# Mutating a nanobody against a Nocardia halogenase

The target was a HalD/BesD family halogenase from Nocardia.

Target sequence: MTFLFSEATRSAVASEAIRLVDQSGIRRDLAVTETGGTPRRMRNVTRAQIVDRGSAIPLLYRSSAVVSALEQVTGERLFQCPYLPEQFVITRLEAAGDTHGWHWDDYSFALVWIAECPSPEEGGVVECVPDTIWDKRSPRIQQLLQEREVHRLEVGPGEVYLMRTNTTLHRVCPLRQGRRTIVNMAFATADDLSRKVSHETMDALWASGTE

Starting nanobody, numbered sequentially rather than by an antibody scheme: QVQLVESGGGLVQAGGSLRLSCAVSGRTSGIYIIGWFRQAPGKEREFVATIITVNDFPLYADSVKGRFTISRDTAKNMVFLQMNSLKIEDTALYYCAVEAGDFVFFGDKPSQYDYWGQGTQVTVSS

Predicted complex (target, then binder):
Amino acid sequence: MTFLFSEATRSAVASEAIRLVDQSGIRRDLAVTETGGTPRRMRNVTRAQIVDRGSAIPLLYRSSAVVSALEQVTGERLFQCPYLPEQFVITRLEAAGDTHGWHWDDYSFALVWIAECPSPEEGGVVECVPDTIWDKRSPRIQQLLQEREVHRLEVGPGEVYLMRTNTTLHRVCPLRQGRRTIVNMAFATADDLSRKVSHETMDALWASGTE
Amino acid sequence: QVQLVESGGGLVQAGGSLRLSCAVSGRTSGIYIIGWFRQAPGKEREFVATIITVNDFPLYADSVKGRFTISRDTAKNMVFLQMNSLKIEDTALYYCAVEAGDFVFFGDKPSQYDYWGQGTQVTVSS
Repeated sequence: MTFLFSEATRSAVASEAIRLVDQSGIRRDLAVTETGGTPRRMRNVTRAQIVDRGSAIPLLYRSSAVVSALEQVTGERLFQCPYLPEQFVITRLEAAGDTHGWHWDDYSFALVWIAECPSPEEGGVVECVPDTIWDKRSPRIQQLLQEREVHRLEVGPGEVYLMRTNTTLHRVCPLRQGRRTIVNMAFATADDLSRKVSHETMDALWASGTE
Repeated sequence: QVQLVESGGGLVQAGGSLRLSCAVSGRTSGIYIIGWFRQAPGKEREFVATIITVNDFPLYADSVKGRFTISRDTAKNMVFLQMNSLKIEDTALYYCAVEAGDFVFFGDKPSQYDYWGQGTQVTVSS
């Protein structure tokens, strides 16, 4: 996806993400029951904070040209995520052991912008298992990892990728050194809009900070 | 289970044109992206162009945008790279590659491609 966007656009997103997480980020250090207790150890900037103090990230998320390009790539009609807190967020790993543990997203697609990241030897590598289904009552992540091939995604600073995140089990490996800052933009399909989605995990991660 | 054979390479003067072809055979169902990469001596393999099979949607590296065109003939299982206004820096071994999975899309990373051809040499002379 990197070459769908100019270097100026990717630099603007990266600079805004780093500025906002430096100014406004809140630690989220917890385990998520719906993923079998996998860890979250990270700093987050909420959608509300990004809207309040950002410009490039909300503008790109609402861009009809961006949505049209993603529709061409996926072959599906895409919509803004109907759950506002998930539409766009910033996440930073900043300390040794920081991680976004094994999980699925509630909605079908995530457009992910790498604002900064360490080398693969320094941790923060994206790993995934495609063609998996999230059973929030019995996620069976350890069984899936024993039975399935784990794909390792090599991403660098300024890169952009699109992932099918509701059917791809994924994580960011624990950080050893450096920092990893990303913007996550969530998009829904028509099927996503027609199904009942609970948001307990996202409510724990993104909606709280003042509560 | 996918085989890729590139052809159409050769020697050409700067400002000239070449058309590369990639014949795709074997188990071709479920191929999501088909890409062209190139490698010059002493350099890393670099992205040139990709075509997304769902809508024949093309993506180009900035260095070739406006000069190169990727296209596909689905009936013949062929992918083409039309290279116009060739420069000396376009000299490289050109590879065709495919990825079957649609769970993640970069388009520009060699590690994302499951199957590779042997390559065809393009040499641009002054």

All structures and outcomes were computed predictions, with nothing measured in a laboratory.

## 1. Position 57

Valine in place of the binder's Phe57 was predicted to be a large regression from the starting design, which remained the incumbent. In CDR2, the phenylalanine had rested against the target's Leu4, Gln72 and Val73. With valine, the binder could not be placed reliably, suggesting that a short side chain could not cover this helical patch.

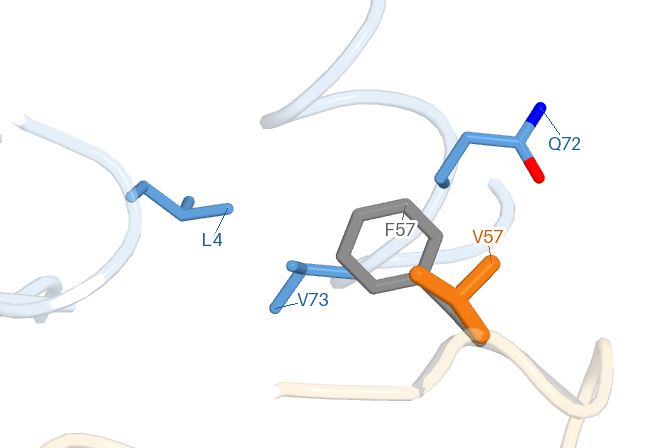
Valine (orange) in place of Phe57 (gray), overlaid on the earlier pose, with target Leu4, Gln72 and Val73 in blue. Each close-up shows one of several predicted models, with close polar atoms joined by dashes; only those that persist from model to model count as bonds in the text.

## 2. Position 107

With leucine in place of Gly107, the binder outperformed the incumbent in the prediction and succeeded it. The CDR3 glycine had made no lasting contact, whereas leucine reached the target's Met1, Phe3 and Val73. Covering this nonpolar surface probably helped, although contacts also shifted elsewhere.

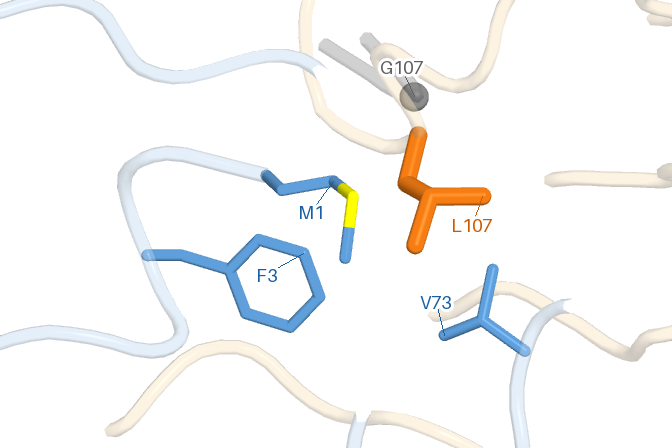
Leucine in place of Gly107, with target Met1, Phe3 and Val73.

## 3. Positions 103 and 106

Tryptophan in place of Phe103 and leucine in place of Phe106 made the binder superior in predicted binding, and both CDR3 mutations were kept. Tryptophan retained contacts with the target's Cys128, Pro130, His151 and Arg164, and added Leu153 and Thr168. Leucine kept the backbone hydrogen bond to target Met1 and the contact with Tyr161, but lost Leu153 and Val155. The broader ring may have helped, but neither mutation was tested alone.

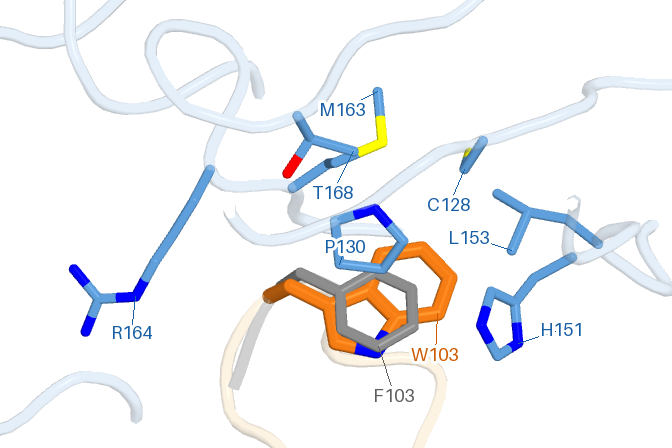
Tryptophan in place of Phe103, with target Cys128, Pro130, His151, Leu153 and Thr168.

## 4. Positions 102 and 103

Against the incumbent, tyrosine in place of Asp102 with leucine in place of Trp103 lost heavily on predicted binding. The original CDR3 pair had held the target's Arg164 through a salt bridge and hydrogen bonds. Tyrosine only grazed target Pro130, and leucine scarcely reached Met163 and Arg164. Either mutation could have caused the loss.

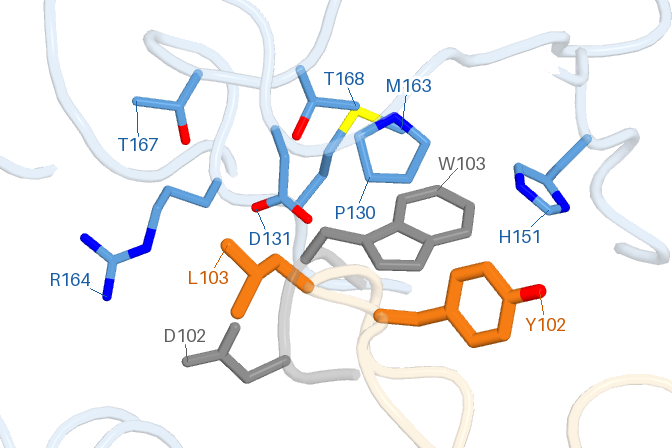
Tyrosine in place of Asp102 and leucine in place of Trp103, with target Pro130, Met163 and Arg164.

## 5. Position 108

The variant with methionine in place of Asp108 was expected to lose much affinity and was dropped. Both CDR3 side chains lay against the target's Phe3, and methionine removed a negative charge near target Glu159, seemingly a favorable change. Elsewhere, however, the binder's Phe57 lost target Leu4 and Val73, and the binder's Asp62 lost Phe3. The contacts at position 108 alone did not explain the result.

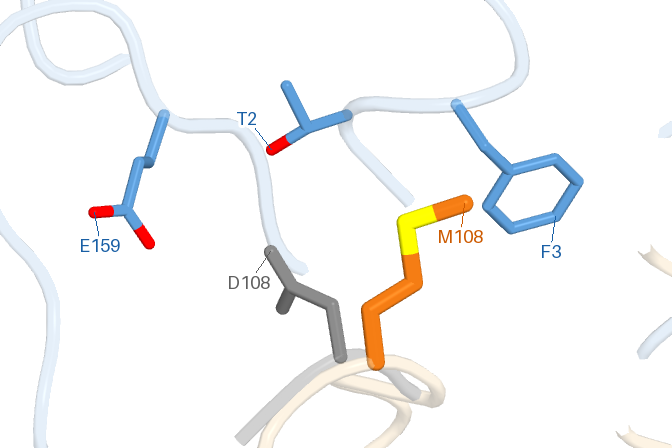
Methionine in place of Asp108, with target Thr2, Phe3 and Glu159.

## 6. Position 104

Leucine in place of Val104 brought essentially no predicted change, so the incumbent stayed. This CDR3 position kept its contact with the target's Leu153 but gave up Met163, which the binder's Trp103 picked up. The neighbors apparently covered much the same surface between them.

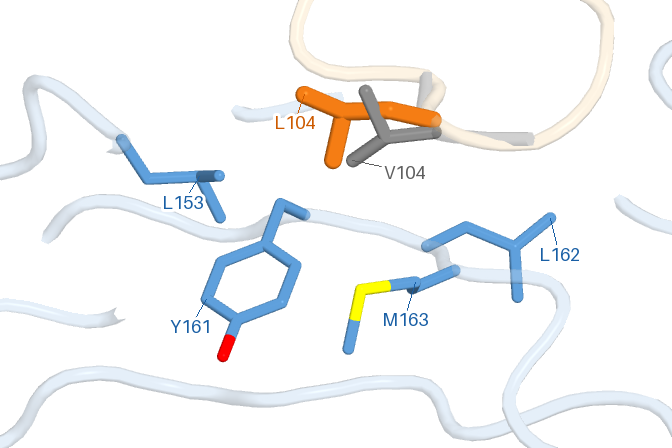
Leucine in place of Val104, with target Leu153, Tyr161, Leu162 and Met163.

## 7. Position 108

With asparagine in place of Asp108, the modelled binder roughly matched the incumbent, which was retained. Asparagine preserved the contact with the target's Phe3 and removed the like charge beside Glu159. That repulsion therefore seemed to cost little. Given the methionine result, a compact polar side chain probably mattered more than charge.

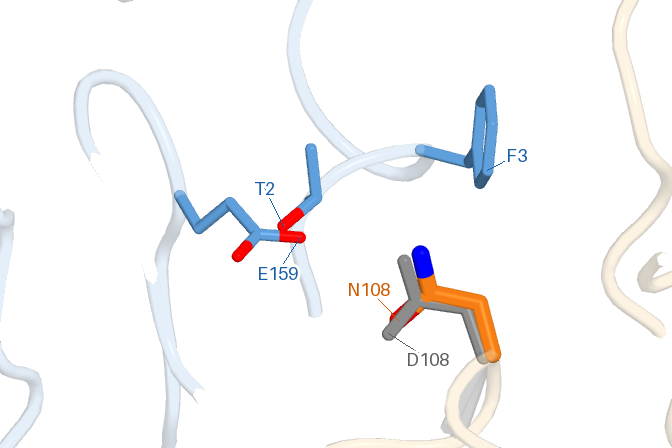
Asparagine in place of Asp108, with target Thr2, Phe3 and Glu159.

## 8. Position 103

Leucine in place of Trp103, this time alone, made the binder far inferior to the incumbent in predicted binding. Of tryptophan's target partners, only Pro130 remained. The binder's hydrogen bonds from positions 102 and 103 to target Arg164 disappeared, as did that from position 106 to target Met1. Leucine, with neither a broad ring nor a polar tip, apparently failed to anchor the loop even with Asp102 present.

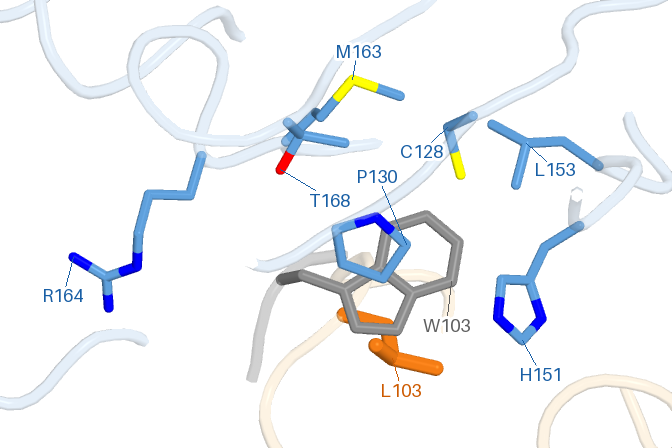
Leucine in place of Trp103, with target Cys128, Pro130, His151 and Arg164.

## 9. Position 31

Against the incumbent, asparagine in place of Ile31 won on computed binding and was carried forward. The CDR1 isoleucine had no persistent partner, whereas asparagine hydrogen-bonded to the backbone of the target's Val73. An amide plausibly suited this spot because backbone carbonyls are often exposed near the end of a helix.

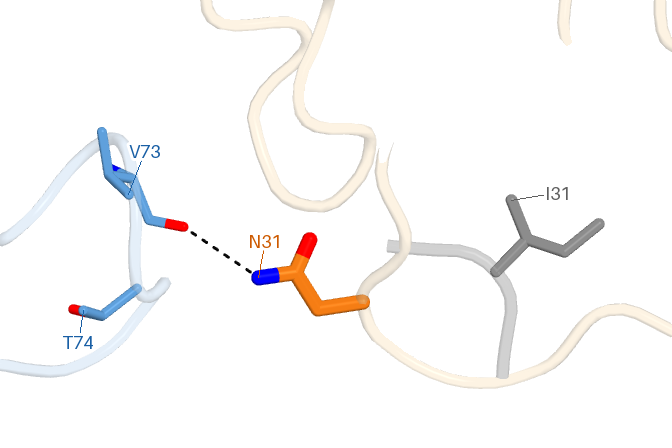
Asparagine in place of Ile31, with the earlier binder overlaid on the new pose beside target Val73 and Thr74.

## 10. Position 59

The variant with serine in place of Leu59 was predicted to lose affinity and was set aside. The CDR2 leucine had leaned on the target's Leu4, which serine hardly reached. A new hydrogen bond from the binder's Lys65 to the backbone of target Phe3 apparently could not repay the lost nonpolar contact.

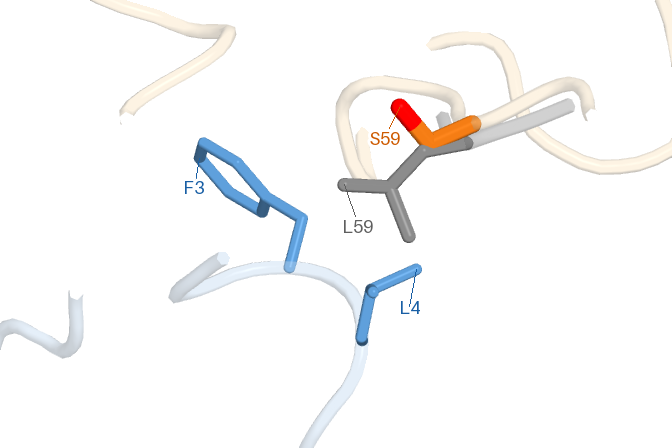
Serine in place of Leu59, with target Phe3 and Leu4.

## 11. Positions 99 and 108

Tyrosine in place of Glu99, with asparagine in place of Asp108, produced no clear predicted change from the incumbent, and neither was kept. CDR3 position 99 had no stable target contact before or after. Asparagine again touched the target's Phe3 without repelling Glu159, consistent with its earlier neutral result.

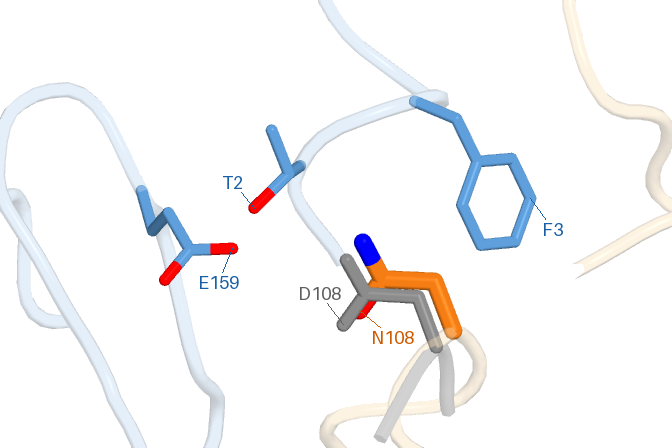
Asparagine in place of Asp108, with target Thr2, Phe3 and Glu159.

## 12. Position 57

With tyrosine in place of Phe57, the binder was predicted to be about equal to the incumbent and did not replace it. Tyrosine met the same target residues, Leu4, Gln72 and Val73. Set beside the valine result, this suggested that the ring did the work and the hydroxyl was merely tolerated.

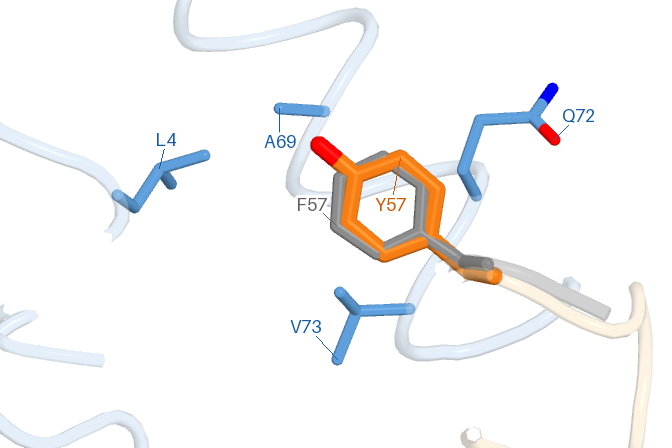
Tyrosine in place of Phe57, with target Leu4, Ala69, Gln72 and Val73.

## 13. Positions 55 and 105

Serine in place of Asn55 and methionine in place of Phe105 left predicted binding on par with the incumbent, which stood. In CDR2, serine preserved the hydrogen bond to the backbone of the target's Gln72. In CDR3, methionine lost target Thr74 but kept Met1, Val73 and Leu162, including the backbone bond to Leu162. Each replacement seemed to supply its predecessor's essential chemistry.

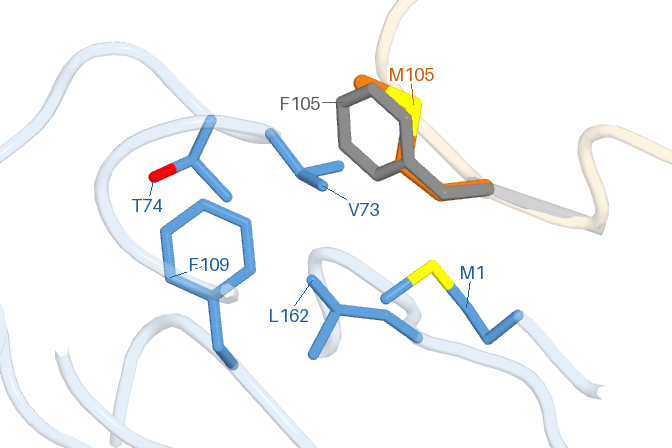
Methionine in place of Phe105, with target Met1, Val73, Thr74 and Leu162.

## 14. Positions 101 and 112

Against the incumbent, leucine in place of Gly101 with serine in place of Gln112 lost on modelled binding. Within CDR3, position 101 made no regular target contact either way, and serine gave up only a glancing touch on the target's Leu153. The binder's Asp102, however, lost its salt bridge to target Arg164 and sat near the like-charged Asp131. The loop may have shifted, but neither mutation could be singled out.

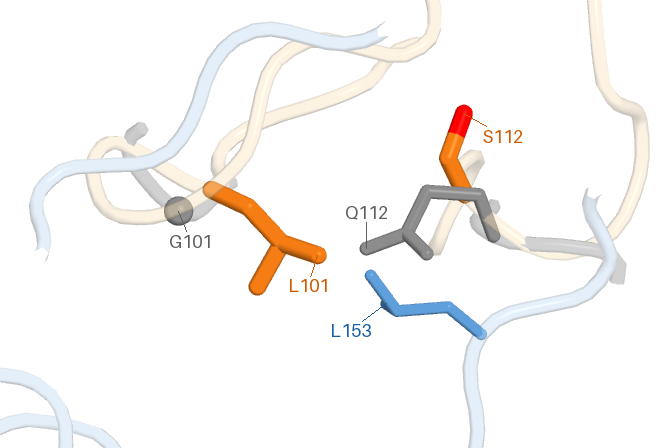
Leucine in place of Gly101 and serine in place of Gln112, with target Leu153.

## 15. Positions 59 and 103

The variant with methionine in place of Leu59 and glutamine in place of Trp103 was expected to keep about the incumbent's affinity and was not adopted. Methionine retained the target's Leu4 and added Met1 and Phe3. Glutamine lost much of tryptophan's packing, but kept the backbone bond to target Arg164 and hydrogen-bonded to Thr167 and Thr168. The binder's Asp102 lost its salt bridge. The new polar bonds, methionine's reach or both may have offset these losses.

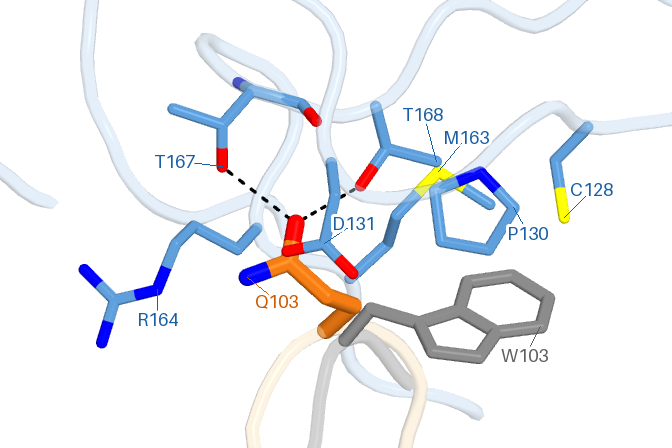
Glutamine in place of Trp103, with target Pro130, Asp131, Arg164, Thr167 and Thr168.

## The final design

Design 9 was the best overall, with a confidently modelled interface and far better predicted binding than the start. It carried the new residues Asn31, Trp103, Leu106 and Leu107.

Final sequence: QVQLVESGGGLVQAGGSLRLSCAVSGRTSGNYIIGWFRQAPGKEREFVATIITVNDFPLYADSVKGRFTISRDTAKNMVFLQMNSLKIEDTALYYCAVEAGDWVFLLDKPSQYDYWGQGTQVTVSS

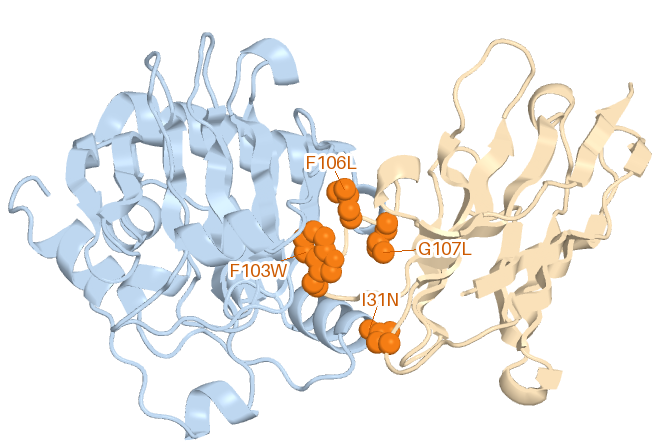
The final complex, with the target pale blue, the binder pale orange and the mutated side chains as orange spheres.

## What this target wanted from a binder

The predictions favored a CDR3 that bonded backbone to backbone with the target's Arg164, Leu162 and Met1 through binder positions 103, 105 and 106. They favored an aromatic anchor at 103, followed by nonpolar side chains from 104 to 107. Glutamine also served at 103, though it was tested only alongside Met59. On either side, the binder's Asp102 and Lys109 formed salt bridges with target Arg164 and Glu159, respectively, and a compact polar residue suited binder position 108.

Against the target's helices, the favored binder offered an aromatic ring at 57, a sizeable nonpolar residue at 59, and hydrogen-bonding side chains at 31 and 55. The predictions argued against valine at 57, serine at 59, leucine at 103, methionine at 108, and the pairing of Leu101 with Ser112.